The target is the very short patch repair endonuclease of Alphaproteobacteria.

Target sequence: MRAPRPDPDTSARMAMVRQRGTEIEATVATVLRELGLRYRKNVKKLPGSPDFANRSRNWAVFVNGCFWHHHTGCRRATIPKSNSDFWTTKFRDNRRRDARAIRRLRQDGYRVVVIWECERDRIRAKLGKILETCRIDSR

Starting nanobody, numbered sequentially along its chain: QLQLVESGGGLVQAGGSMRLSCAASGSISDKLYGWHRQAPGKQRELVAAIEGEDTYYDDSVKGRFTISRDNTKNTVYLQMNSLKVEDTAVYYCARIVLRHGSFYMYWGQGTQVTVSS

All structures and binding changes described here are computational predictions, not experimental observations.

Q: Would Tyr56Trp, in the binder's CDR2, be a predicted gain or loss for binding?

A: Neither one. Tyrosine rests against target Asn83 and Phe86, while tryptophan keeps only Phe86 as the binder shifts. The larger ring seems to add nothing, so the starting sequence remains the working design, the base for the next step.

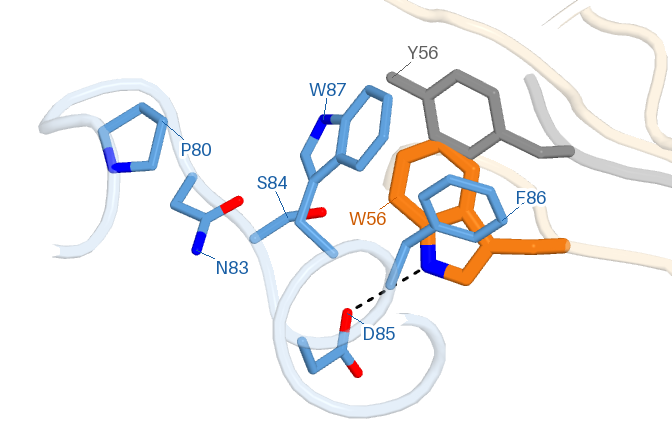
Tyr56Trp, with the old side chain gray, the new one orange, and target residues including Asn83 and Phe86 blue. The close-ups each come from a single predicted structure, whose polar contacts are dashed; the text follows the consensus of the predictions, so the two can differ.

Q: True or false: with Phe103His in CDR3, the binder is predicted to bind less well than the working design.

A: True. Phenylalanine packs against target Phe67 and Phe91, a greasy patch that probably suits polar histidine poorly. The variant cannot be placed reliably, and the mutation is dropped.

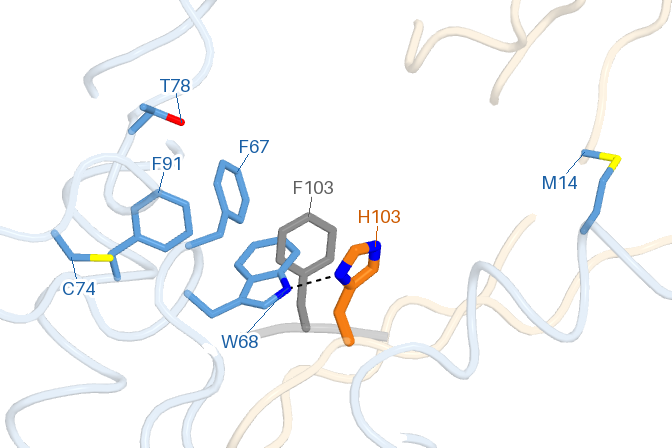
Phe103His near target Phe67, Trp68 and Phe91.

Q: If the CDR3 variant His100Leu were made, would it be expected to lose grip?

A: Yes, its modelled grip loosens. Histidine lies against target Phe62 and Asn64, while its backbone hydrogen-bonds to target Gly65 and Asp98. Leucine yields no dependable structure, so a need for the polar ring is only an inference. Histidine stays.

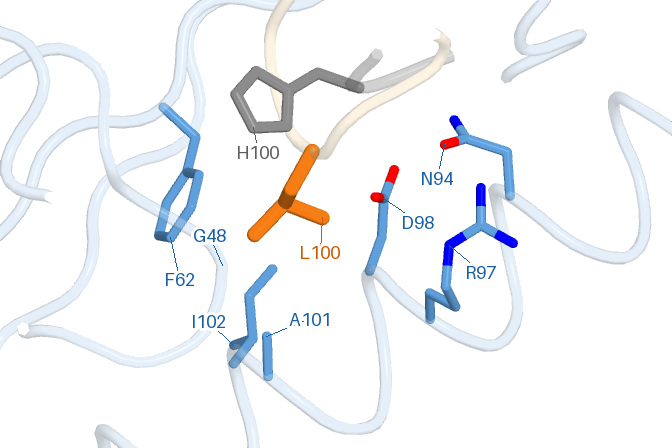
His100Leu near target Phe62, Asn94 and Asp98.

Q: Does the CDR2 variant Glu51Trp gain or lose predicted affinity?

A: It loses affinity and is set aside. Glutamate forms a salt bridge with target Lys90, which uncharged tryptophan cannot replace. That may explain the loss, though the variant's placement is uncertain.

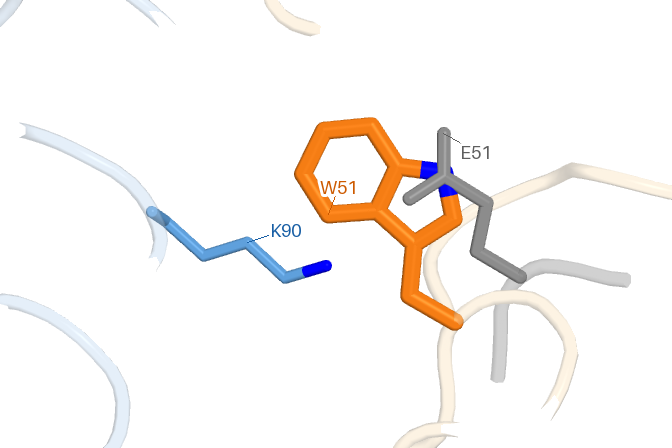
Glu51Trp beside target Lys90.

Q: How would Phe103Trp change the binder's modelled engagement with the target?

A: It weakens engagement and is not kept. Tryptophan may be too bulky for phenylalanine's place against target Phe67 and Phe91, but no trustworthy pose emerges to confirm this.

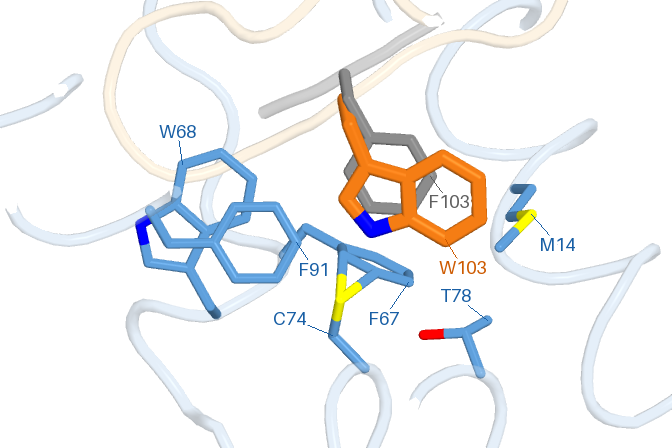
Phe103Trp laid onto the working design's pose, near target Phe67, Trp68 and Phe91.

Q: Is the computed effect of Arg99Tyr, in CDR3, on affinity positive, negative or null?

A: Negative, so arginine stays. It makes a salt bridge with target Asp51 and a hydrogen bond to the backbone of target Ser49. Tyrosine's contacts are unresolved, but losing the positive charge is a likely cost.

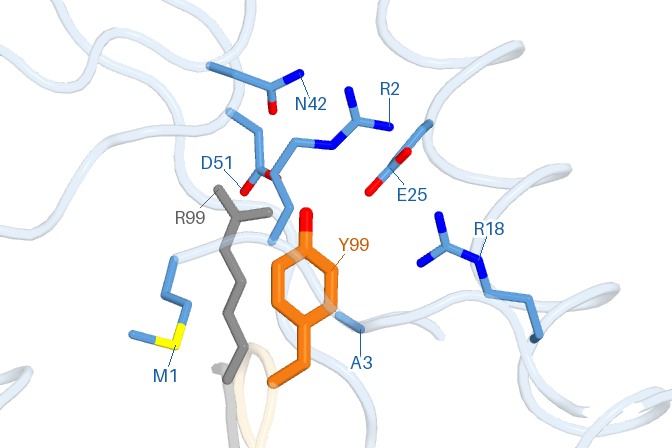
Arg99Tyr near target Arg18, Asn42 and Asp51.

Q: Would Ala49Trp, in CDR2, be a gain or a loss for predicted binding?

A: A loss, and it is discarded. Alanine only grazes target Trp87, and the variant settles into no reliable arrangement. There may be too little room for a large ring.

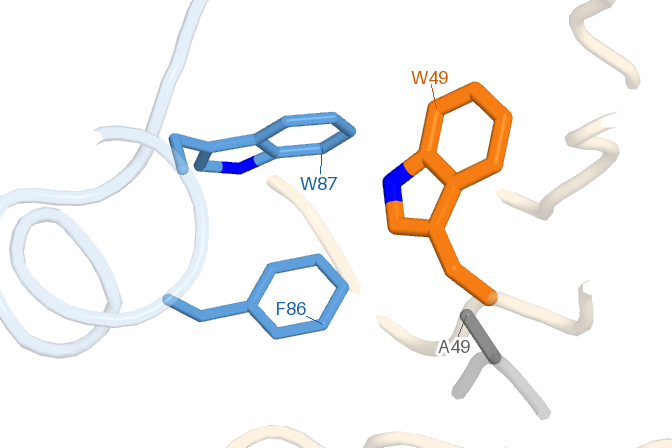
Ala49Trp beside target Phe86 and Trp87.

Q: True or false: with Asp58Phe in CDR2, predicted binding falls below that of the working design.

A: False; it is about the same. Aspartate brushes target Pro80, and phenylalanine brushes target Asn83 instead. The binder shifts, its framework Leu46 trading target Trp87 for Phe86 and Asn83. Such exchanges apparently cancel, and aspartate stays.

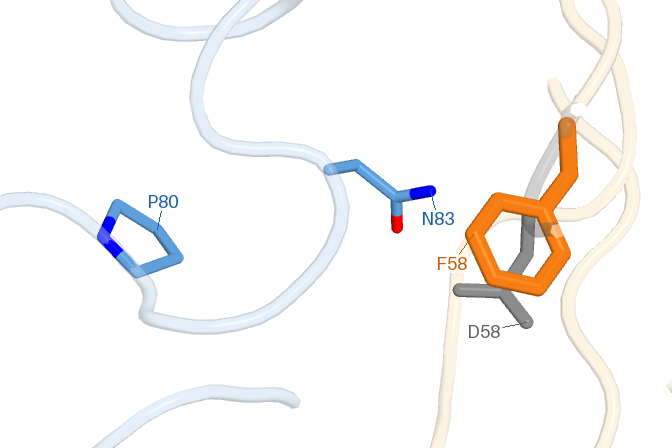
Asp58Phe near target Pro80 and Asn83.

Q: Would the CDR3 variant Gly101Arg be expected to lose grip on the target?

A: Yes, its predicted grip loosens, so glycine remains. Glycine lightly touches target Gly65, Cys66, Phe67, Asn94, Arg95 and Asp98. Such close surroundings may exclude a long side chain, although where arginine would sit is unclear.

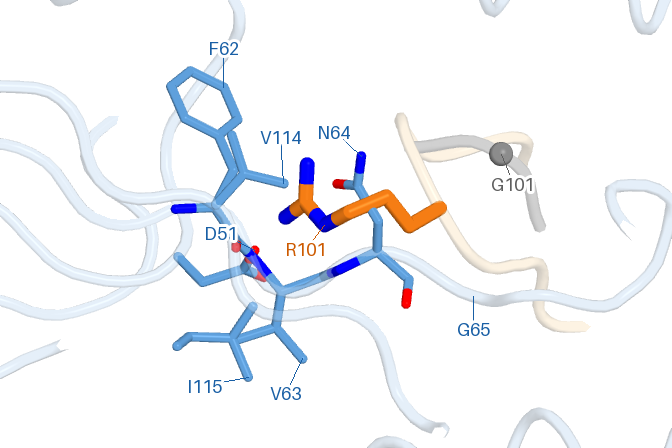
Gly101Arg laid onto the working design's pose, near target Asp51, Phe62 and Gly65.

Q: Does the His100Asp variant gain or lose computed affinity?

A: It loses affinity and is dropped. The model cannot position it with confidence. Short, negatively charged aspartate is plausibly a poor substitute for a ring lying against target Phe62 and Asn64.

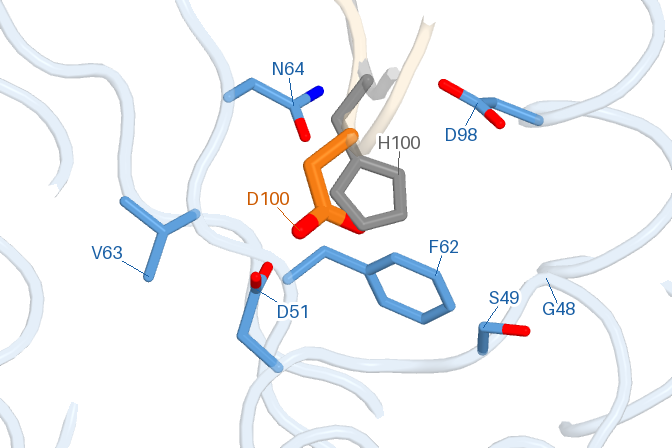
His100Asp laid onto the working design's pose, near target Asp51, Phe62, Asn64 and Asp98.

Q: How would Glu51Thr change the binder's predicted engagement?

A: It weakens engagement, so glutamate stays. No dependable pose results. Small threonine and large tryptophan both fall short, which suggests that the charge pairing with target Lys90 is what matters.

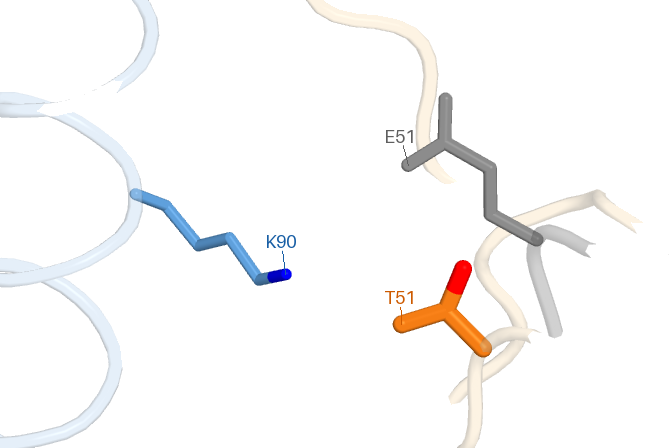
Glu51Thr beside target Lys90.

Q: Is the effect of Phe103Leu on predicted affinity positive, negative or null?

A: Strongly positive, and this variant becomes the working design. Leucine keeps target Phe91 and exchanges Phe67 for Trp87. As the pose shifts, binder Leu32 and Leu46 leave target Trp87 for Lys90 and Asn83, respectively. Since histidine and tryptophan both fare worse, this position seems to favor a compact, nonaromatic hydrophobe.

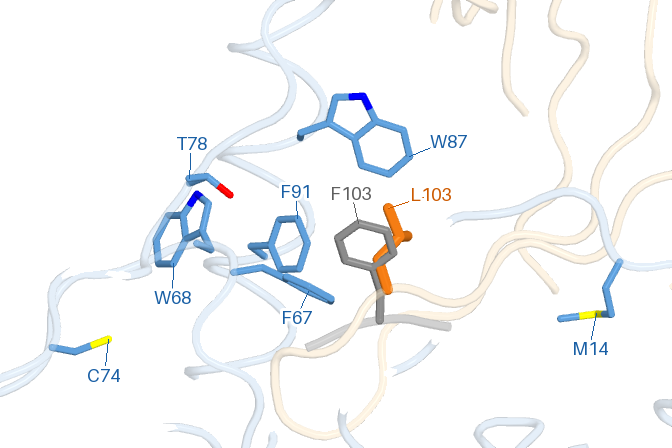
Phe103Leu near target Phe67, Trp87 and Phe91.

Q: Would Ser102Trp, in CDR3, be a gain or a loss for modelled binding?

A: A gain, and it is carried forward. Serine scarcely reaches target Gly65 and Phe91. Tryptophan packs against the target's helical Arg20, Gly21 and Ile24, along with Asn64, Gly65 and Glu117, and hydrogen-bonds to its Val63 backbone. The broad ring and its NH donor probably outweigh the backbone hydrogen bond that binder Leu98 loses with target Asn94.

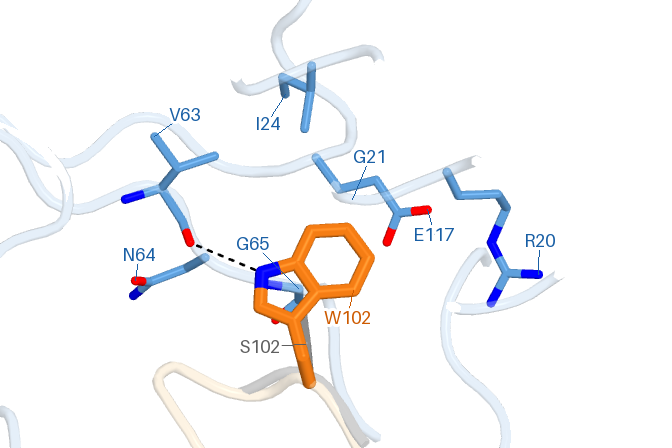
Ser102Trp among target Arg20, Ile24, Val63 and Glu117.

Q: True or false: with His100Leu made in this updated working design, the binder is predicted to bind less well.

A: True, and histidine is retained. By this step it hydrogen-bonds to target Asp51 and the Gly48 backbone, and touches target Pro50. Leucine gives these up while keeping target Phe62, Asn64 and Gly65 and adding Asp98. The missing polar bonds are a likely cause.

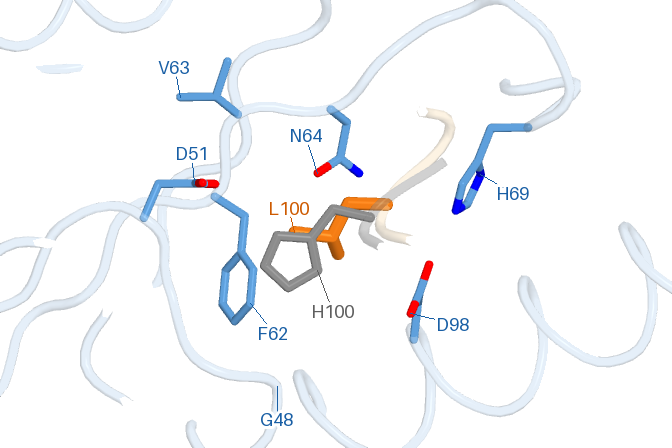
His100Leu near target Gly48, Asp51, Phe62 and Asp98.

Q: If the CDR3 variant Leu98Ile were made, would it be expected to lose grip?

A: No, its predicted grip tightens, and the mutation joins the working design. Isoleucine keeps leucine's packing on the target's helical Lys90, Phe91 and Asn94, adds Trp87, and restores the backbone hydrogen bond to Asn94. Branching nearer the backbone may fit this helix better.

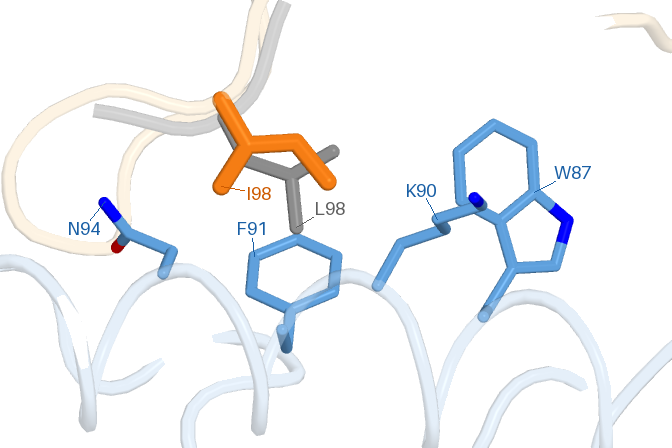
Leu98Ile beside target Trp87, Lys90, Phe91 and Asn94.

Q: Does the Ala49Phe variant gain or lose predicted affinity?

A: It loses a great deal and is rejected. Alanine now rests on target Phe86. Phenylalanine reaches target Trp87 too, but the binder moves: its Leu32 leaves target Lys90, its Leu46 leaves target Phe86, and its Tyr56 stops hydrogen-bonding to target Asn83. As with tryptophan, excess bulk seems responsible.

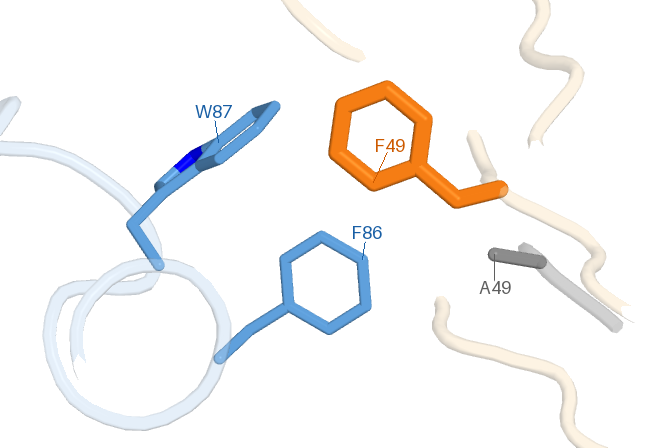
Ala49Phe beside target Phe86 and Trp87.

Q: How would Tyr106Leu, in CDR3, change computed engagement?

A: It leaves engagement about unchanged, so tyrosine stays. Tyrosine has no lasting target contact at this step, and leucine merely skims target Met14. Binder Met105 gains packing on target Trp87 while binder Ile98 loses its hydrogen bond to target Asn94, apparently an even trade.

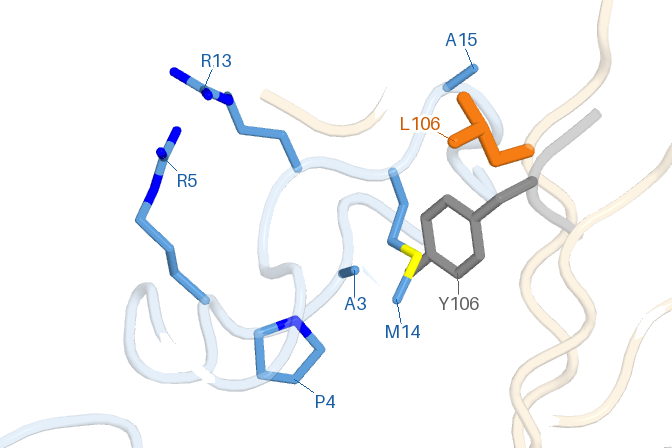
Tyr106Leu near target Arg13, Met14 and Ala15.

Q: Is the predicted effect of His100Arg on affinity positive, negative or null?

A: Strongly negative, and it is not adopted. Arginine forms a salt bridge with target Asp51 but forfeits histidine's contacts with target Gly48, Pro50 and Asn64. Binder Arg99 also loses its bonds to target Asp51 and Ser49, suggesting that the neighboring arginines compete for the same partner.

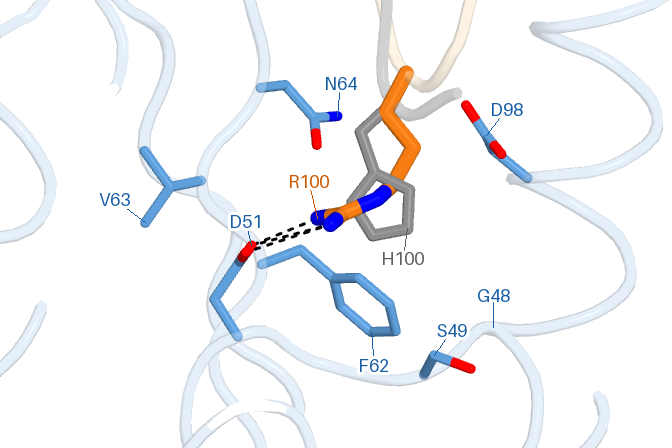
His100Arg near target Gly48, Ser49, Asp51 and Phe62.

The best design overall carries Leu98Ile/Ser102Trp/Phe103Leu, has a confidently modelled interface, and is predicted to bind far better than the start: QLQLVESGGGLVQAGGSMRLSCAASGSISDKLYGWHRQAPGKQRELVAAIEGEDTYYDDSVKGRFTISRDNTKNTVYLQMNSLKVEDTAVYYCARIVIRHGWLYMYWGQGTQVTVSS

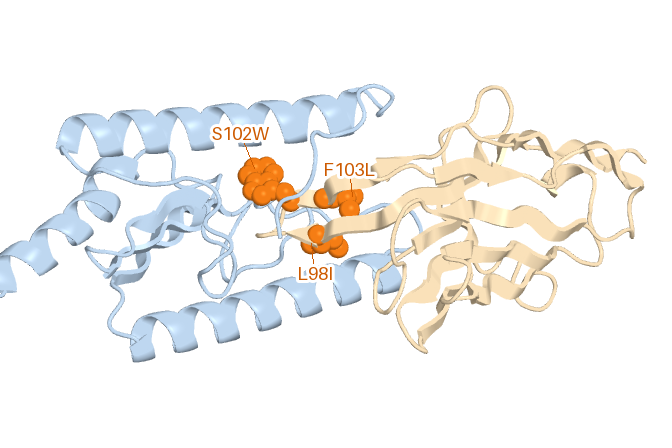
The final complex, with the target pale blue, the binder pale orange and the Leu98Ile/Ser102Trp/Phe103Leu side chains as orange spheres.

The predictions favor a binder whose CDR3 combines fitted hydrophobic packing with specific polar bonds. Compact aliphatic side chains suit binder positions 98 and 103: isoleucine along the target helix from Trp87 to Asn94, and leucine against target Trp68 and Trp87. Position 102 rewards a large tryptophan that reaches target Ile24 and bonds to the target's Val63 backbone.

They also favor keeping binder Arg99 and His100 paired with target Asp51, and binder Glu51 with target Lys90. Binder Leu32, Leu46, Ala49 and Tyr56 add packing around target Phe86, while the mutations tried at binder positions 56, 58 and 106 make little difference. What the predictions disfavor in the binder is bulk at Ala49, arginine in place of Gly101, aromatic rings at 103, loss of the charge at 51 or 99, and replacement of His100, even by a residue that makes a new salt bridge.